User: The target is a flagellar export chaperone protein from Salinisphaera: MNEQQQDIVAGYAALLELNKKMIEIAVAGEWENLVEMKSEHLCQVETLMSIEYDVAVNDAFREAKRAVLIQIAATEQELRDRLQLRMDELSGAISQARSQRRVKKAYEKAAIC

The starting design is a 71-residue minibinder: KKKKKIKKLKKVFKKWLKLSRKFWELLFFPRPPGPSQEELREFAEAFIEVAEAIKTAEKDVEEVVEAEEED

A model of the two together, with the target as the first chain:
Amino acid sequence: MNEQQQDIVAGYAALLELNKKMIEIAVAGEWENLVEMKSEHLCQVETLMSIEYDVAVNDAFREAKRAVLIQIAATEQELRDRLQLRMDELSGAISQARSQRRVKKAYEKAAIC
Amino acid sequence: KKKKKIKKLKKVFKKWLKLSRKFWELLFFPRPPGPSQEELREFAEAFIEVAEAIKTAEKDVEEVVEAEEED
């Protein structure tokens, strides 16, 4: 691979590292930091695609890029799963708290009578 | 209100899943051109909306739980 191809593969590796950090941030519940990191991620993707548009392609470059993209896809799926899990947790917590409040209020009403 | 915010969160998440699936397909099927600049921005914006909606929902859960404890 030539130097430009190596730089592009390194760029995809940097995107992979951003994805790994976004997963950690999501697990920690740091949503403002997650938004900031996604904005940086977008900037890097746009830059890479503009650079890669005219790059020479050979088998070595294609395979190196594919290896990183497979990892990126895995981290994207992991991030989706984490966000879905958090959404389900919050929906369940609200439903459970409301159910407990209704039961408590019904008991208190019956006790007054 | 809070039930409405959970419904909005689910809607925004579904939008993001559709865009994420489309983005994935573009990456794994190496057809020129790849994802457009507009598609990348839509994907990022939908993700940001999900993150902000989760933050809002967390505040709602805290309020509901705190009200339950004070009774």
């Amino acid at each position: 691979m030539n130097e430009q191809q190596q730089d592009i593969v390194a760029g995809y590796a940097a995107l992979l590292e951003l994805n790994k950090k976004m997963i950690e941030i999501a697990v920690a519940g740091e949503w403002e930091n997650l938004v900031e990191m996604k904005s940086e991620h977008l900037c890097q993707v746009e830059t890479l695609m503009s650079i890669e548009y005219d790059v020479a392609v050979n088998d070595a470059f294609r395979e190196a890029k594919r290896a990183v993209l497979i990892q990126i896809a895995a981290t994207e799926q992991e991030l989706r799963d984490r966000l879905q899990l958090r959404m389900d947790e919050l929906s369940g917590a609200i439903s459970q708290a409301r159910s407990q409040r209704r039961v408590k209020k019904a008991y208190e009403k019956a006790a007054i009578c | 209100k809070k039930k409405k915010k959970i419904k909005k969160l689910k809607k925004v998440f579904k939008k993001w899943l559709k865009l994420s699936r489309k983005f994935w397909e573009l990456l794994f099927f190496p057809r020129p051109p790849g994802p457009s600049q507009e598609e990348l921005r839509e994907f990022a914006e939908a993700f940001i909306e999900v993150a902000e909606a989760i933050k809002t929902a967390e505040k709602d859960v805290e309020e509901v739980v705190e009200a339950e404890e004070e009774d």

How does it sit?

Expert: All structures and binding effects here are computed predictions, not laboratory measurements. The binder lays two helices against a helical target surface. On the first, Leu9, Phe13 and Trp16 cover the target's Arg80 to Met87 stretch. On the second, Phe47 nestles among target Leu34, Lys38, Leu79 and Leu83, while Lys55, Glu58 and Glu68 form salt bridges with target Glu32, Arg86 and Arg101, respectively.

User: What is the expected outcome of replacing the binder's Gln37 with Phe?

Expert: Binding is likely comparable. On the second helix, Gln37 only grazes target Glu46, whereas Phe rests against it. That brings no evident benefit, so the starting design remains the current lead.

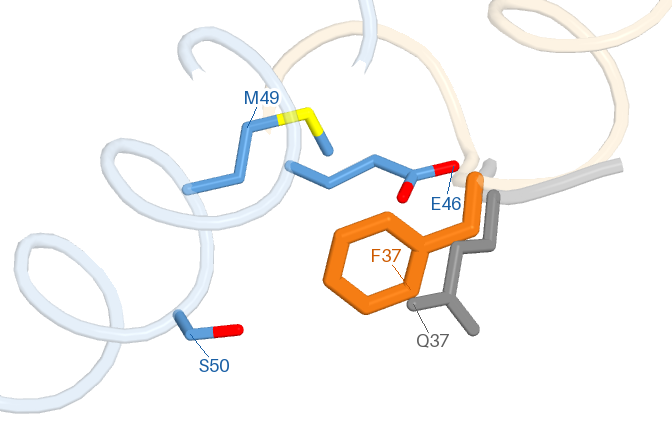
Gln37 to Phe near target Glu46, Met49 and Ser50, with the old side chain gray, the new one orange and target residues blue. Here and below, any dashes link polar atoms that lie close in one sampled model; only those that persist from model to model count as bonds in the text.

User: Is a variant with Phe47 to Tyr, Lys55 to Pro and Val61 to Asn a stronger binder?

Expert: No, it is predicted to be far weaker, with no reliable placement on the target. Tyr brings a hydroxyl into a largely oily pocket, Pro removes the bridge to target Glu32 and may disrupt the helix, and Asn is polar where Val meets target Leu90 and Ile94. Any could be responsible.

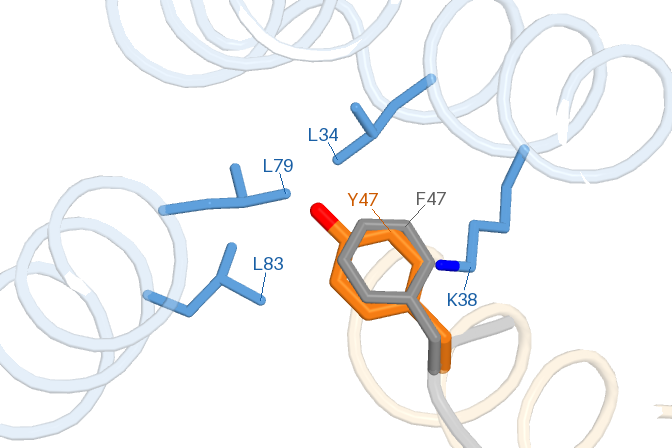
Phe47 to Tyr, laid onto the earlier design's pose, with target Leu34, Lys38, Leu79 and Leu83.

User: Can Phe28 to Ile, Ala44 to Ser and Glu68 to Ile together be regarded as beneficial?

Expert: Yes, the prediction improves, and this becomes the current lead. Position 28 shifts from target Ile70 and Ala73 to Leu69, and position 44 stays against target Leu42. Ile68 gives up the salt bridge but touches target Ala97 as well as Arg101. Elsewhere, binder Ser20 gains a hydrogen bond to target Glu76, and binder Arg41 loses its bridge to target Glu46. No single replacement can take the credit.

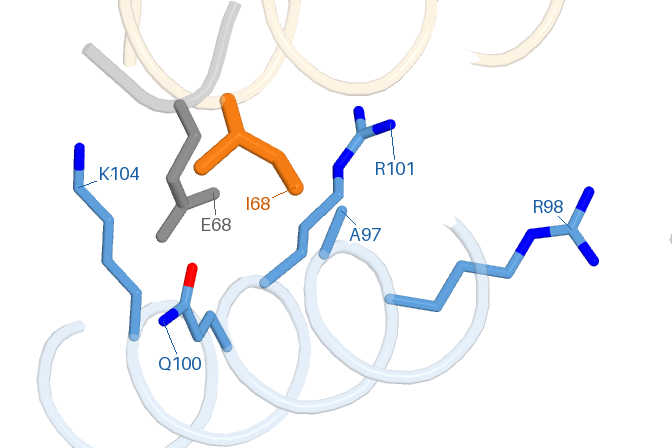
Glu68 to Ile, with target Ala97, Arg98, Gln100, Arg101 and Lys104.

User: How's binding affected by Leu9 to Val?

Expert: Negatively, according to the prediction. Both side chains touch target Met87, so the contacts leave the loss unexplained. Val is shorter and less suited to helices, which may matter. Leu9 stays.

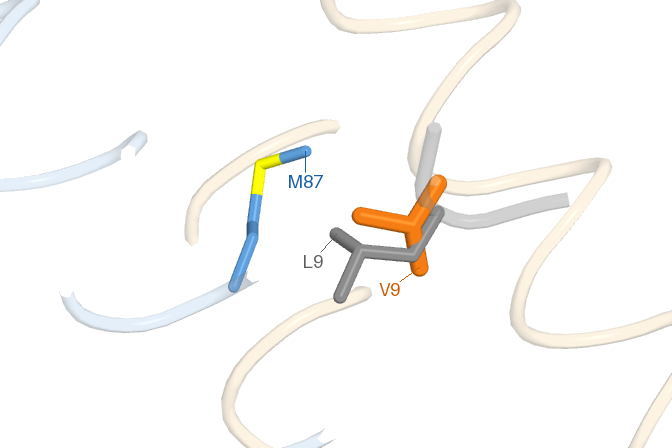
Leu9 to Val, with target Met87.

User: If the current lead acquires Ala57 to Asp, which way would binding move?

Expert: Sharply downward, most likely, and no dependable pose emerges. Ala57, on the second helix, just brushes target Leu90. Asp probably forces a charge into nonpolar surroundings, where shedding water is costly. Ala57 is retained.

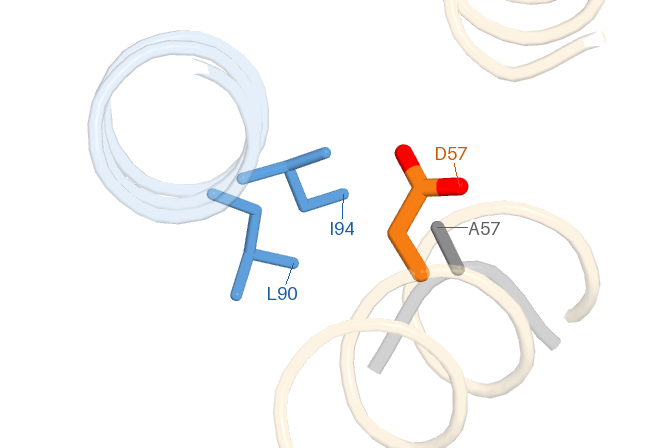
Ala57 to Asp, with target Leu90 and Ile94.

User: Phe47 to Trp would impair recognition of the target. True?

Expert: Not true; predicted recognition holds steady. Trp keeps target Lys38 and Leu83 but trades Leu34 and Leu79 for Val35 and Leu42. The larger ring seems to find a different, equally useful fit. The current lead keeps Phe.

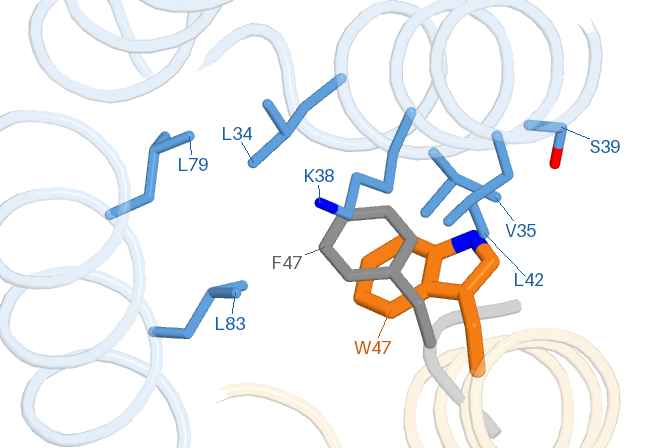
Phe47 to Trp, with target Leu34, Val35, Lys38, Leu42, Leu79 and Leu83.

User: What is expected from Phe13 to Met with Ala51 to Lys?

Expert: Binding is likely much impaired, and the complex cannot be modelled with confidence. Met removes the ring lying on target Leu83, Gln84 and Met87. Lys puts a long, charged chain where Ala skims target Trp31, Leu34 and Val35. Either could hurt, and neither is kept.

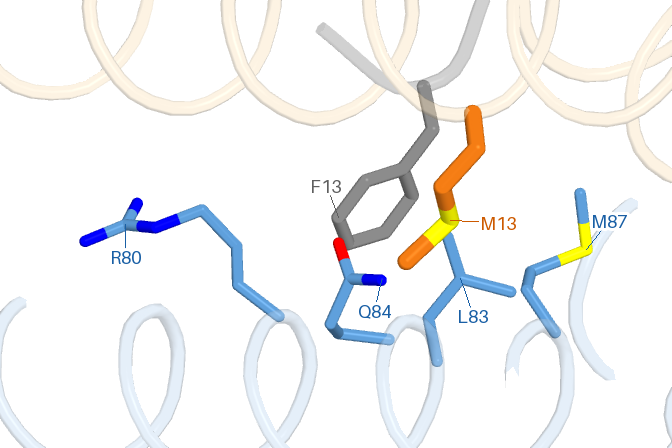
Phe13 to Met, with target Arg80, Leu83, Gln84 and Met87.

User: Does a variant with Ile6 to Ala, Leu9 to Ile and Ile54 to Val bind more strongly?

Expert: No, far more weakly by prediction, without a convincing pose. In the current lead, Ile6 meets target Ile94, Leu9 meets target Met87, and Ile54 meets target Trp31, Leu83 and Met87. Shrinking two of these and reshaping the other plausibly loosens the hydrophobic fit. The variant is dropped.

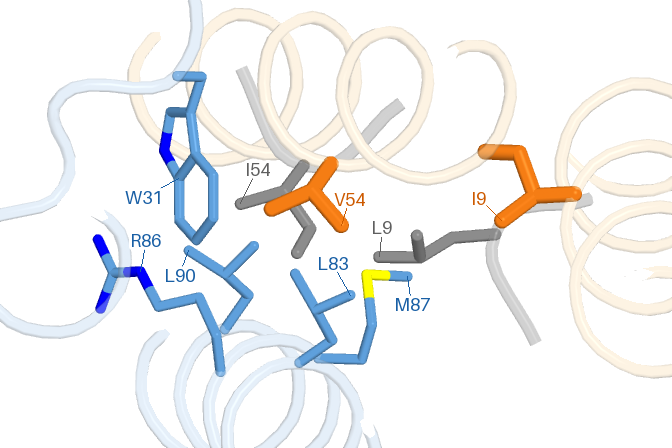
Ile54 to Val and Leu9 to Ile, with target Trp31, Leu83, Met87 and Leu90.

User: Is Gln37 to Phe beneficial in the current lead?

Expert: Yes, it is predicted to help here, and it is carried forward. Gln only brushes target Glu46 and Met49, while Phe lies against both and Ser50. Binder Trp16 also picks up target Leu79. The ring reaches more surface than it does in the starting design, suggesting that its value depends on the surrounding binder.

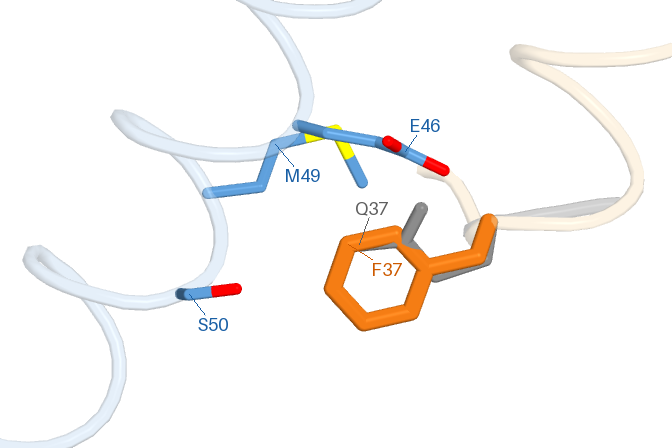
Gln37 to Phe, with target Glu46, Met49 and Ser50.

User: What does Val61 to Glu do to binding?

Expert: It lowers predicted binding. Val sits on target Leu90 and Ile94; Glu keeps Leu90 but swaps Ile94 for Ala93. A carboxylate probably suits this oily patch poorly, so Val61 stays.

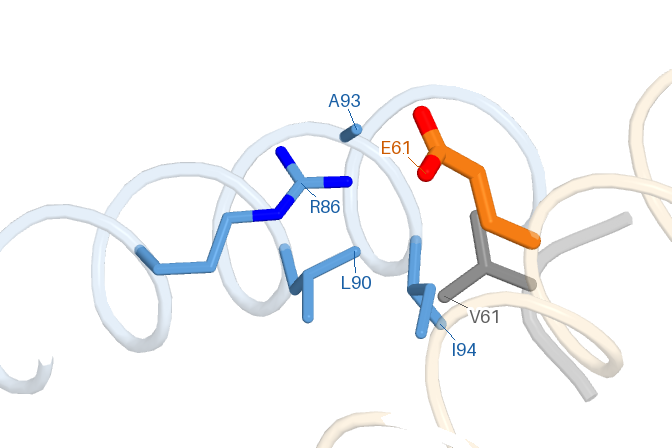
Val61 to Glu, with target Arg86, Leu90, Ala93 and Ile94.

User: Suppose the current lead takes on Phe13 to Tyr. Where does binding go?

Expert: Upward, most likely. The ring still covers target Leu83, Gln84 and Met87, and the new hydroxyl forms a hydrogen bond with the backbone of target Arg80. Adding a polar anchor while preserving the packing probably explains the gain. Tyr13 joins the current lead.

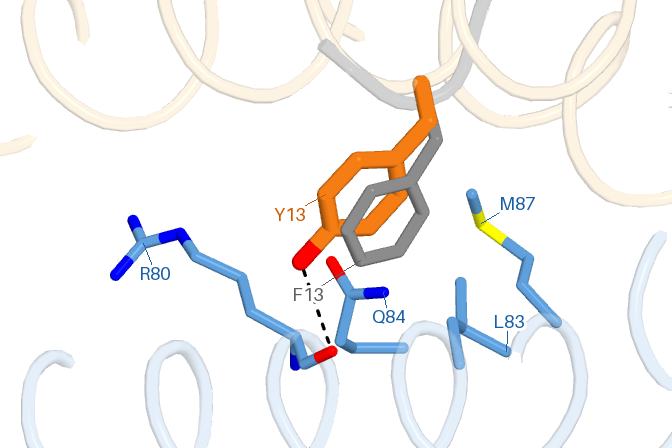
Phe13 to Tyr, with target Arg80, Leu83, Gln84 and Met87.

User: Ile6 to Val with Val61 to Lys would impair recognition. True?

Expert: True, predicted recognition falls greatly. Position 6 is only in light contact before and after. Lys61 still reaches target Leu90 and Ile94, but brings positive charge close to target Arg86. Binder Tyr13 also loses its packing on target Leu83. Repulsion is a plausible cause, though the replacements are not separated. Both are discarded.

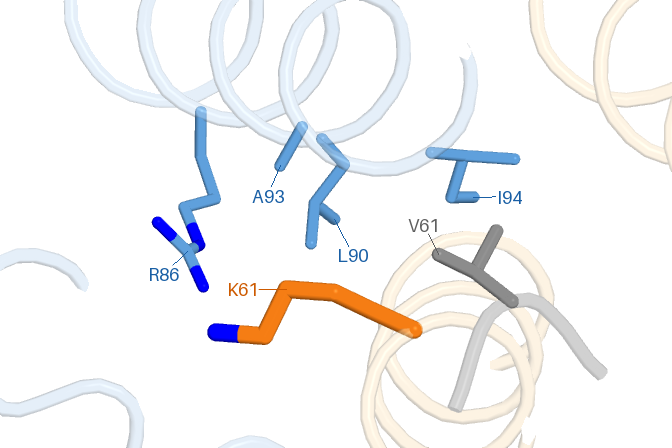
Val61 to Lys, with target Arg86, Leu90, Ala93 and Ile94.

User: What is the outlook for Val64 to Tyr?

Expert: Binding is likely comparable. Late in the second helix, Val touches target Ile94, whereas Tyr lies on target Ala97 and Arg98. The exchange appears even, and the current lead is unchanged.

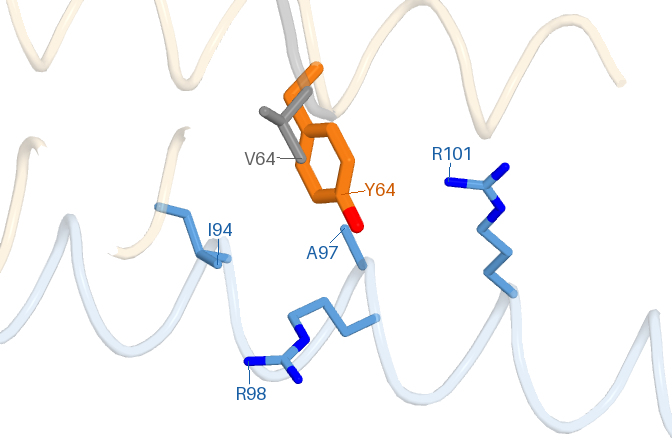
Val64 to Tyr, with target Ile94, Ala97, Arg98 and Arg101.

User: Is the Ile6 to Leu variant a stronger binder?

Expert: No, it is predicted to be equivalent. Ile grazes target Leu90 and Ser91, while Leu settles against target Ser91 and Ile94. Closer contact at this end of the first helix seems to add little, so Ile6 remains.

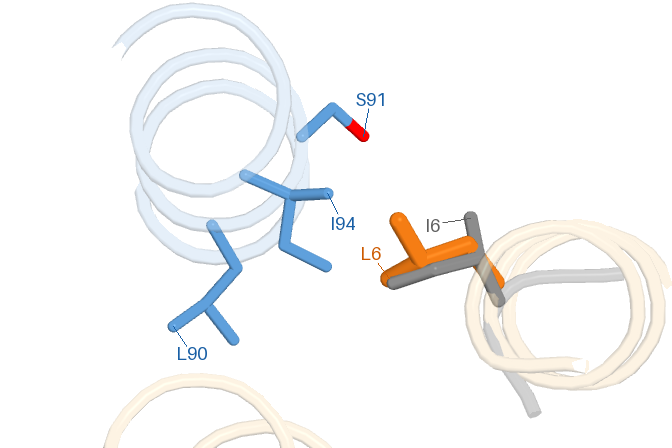
Ile6 to Leu, with target Leu90, Ser91 and Ile94.

User: Do Lys2 to Ala and Ala51 to Val together benefit engagement?

Expert: Yes, in the prediction, and the variant becomes the current lead. Val51 fits against target Trp31, Leu34 and Val35, which Ala hardly reaches. Position 2 goes from brushing target Arg98 to brushing target Ile94 and sheds a positive charge. Filling the hydrophobic gap is an appealing explanation, but either replacement may contribute.

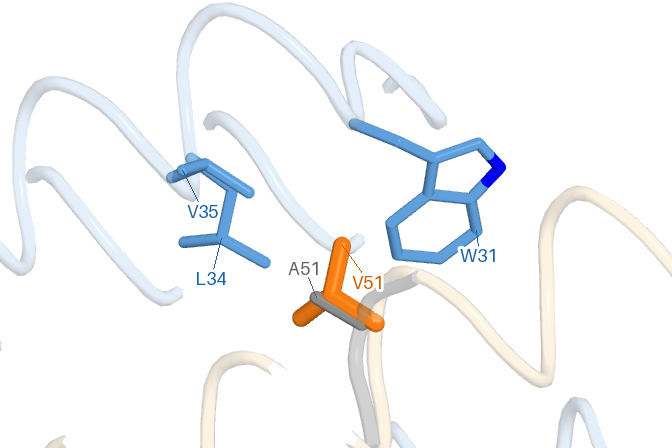
Ala51 to Val, with target Trp31, Leu34 and Val35.

User: How's binding affected by Ser20 to Asp, Val51 to Ala and Val64 to Tyr?

Expert: Very negatively, as modelled. Ser20 forms hydrogen bonds with target Glu76 and Arg80; Asp makes a salt bridge with Arg80 but puts negative charge beside Glu76. Ala51 withdraws from target Trp31, Leu34 and Val35. Tyr64 adds contact with target Ala97 and Arg98 and is neutral alone in an earlier lead, so the other two are likelier causes. None is adopted.

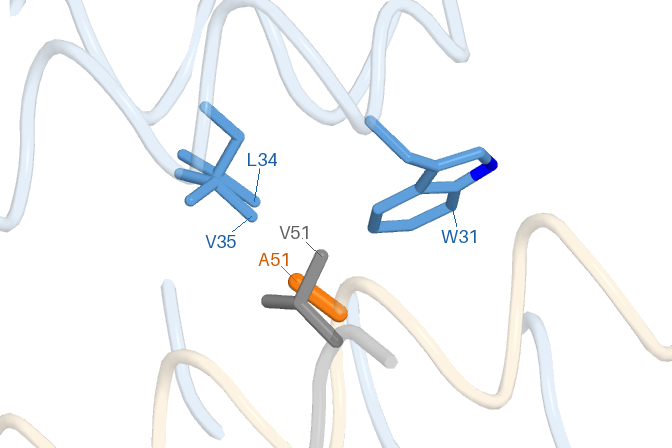
Val51 to Ala, with target Trp31, Leu34 and Val35.

User: With Trp16 to Tyr and Val61 to Ile, which direction would binding move?

Expert: Downward, most likely. Tyr16 keeps target Arg80 and Leu83 but misses Leu79, and binder Tyr13 loses contact with target Leu83. Ile61 touches target Leu90 and Ile94 just as Val does. That points toward the smaller ring, without proving it. The current lead stands.

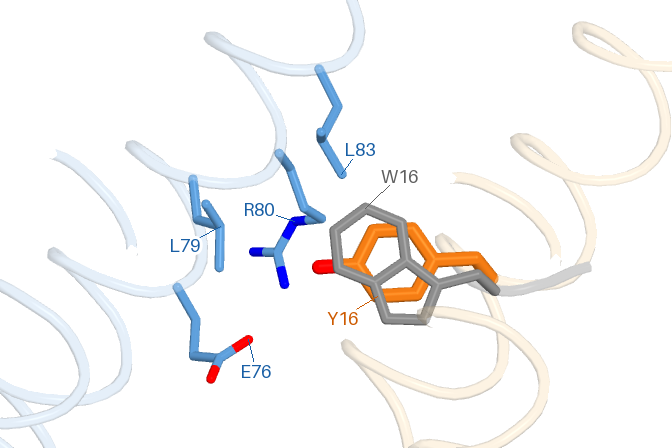
Trp16 to Tyr, with target Glu76, Leu79, Arg80 and Leu83.

User: Which design is best overall, and what does this target want?

Expert: The best carries Lys2 to Ala, Phe13 to Tyr, Phe28 to Ile, Gln37 to Phe, Ala44 to Ser, Ala51 to Val and Glu68 to Ile. It is predicted to bind far better than the start, with a confidently modelled interface: KAKKKIKKLKKVYKKWLKLSRKFWELLIFPRPPGPSFEELREFSEAFIEVVEAIKTAEKDVEEVVEAIEED

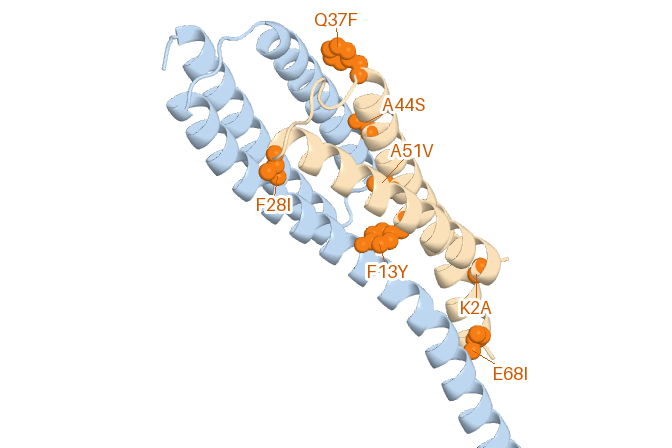
The final complex, with the target pale blue, the binder pale orange and side chains that differ from the start as orange spheres.

The predictions favor broad hydrophobic packing with well-matched polar contacts. On the binder's first helix, that means Leu9 against target Met87, Tyr13 reaching the target's Arg80 backbone, and probably a large ring at 16 over target Leu79 and Leu83. Uncharged Ser20 appears well suited to sit between target Glu76 and Arg80.

On the second helix, they favor Phe37 against target Met49, Phe or Trp at 47, and a small side chain at 57. The best design also has compact hydrophobic residues at 51 and 54 against target Trp31 and at 61 against target Leu90 and Ile94, with Lys55 and Glu58 bridging to target Glu32 and Arg86.

The clearest things to avoid are Val at 9 and acidic side chains at 57 or 61. Evidence from combined replacements also cautions against Lys at 51 or 61, Asp at 20, Pro within the helix, and trimming several hydrophobic contacts at once.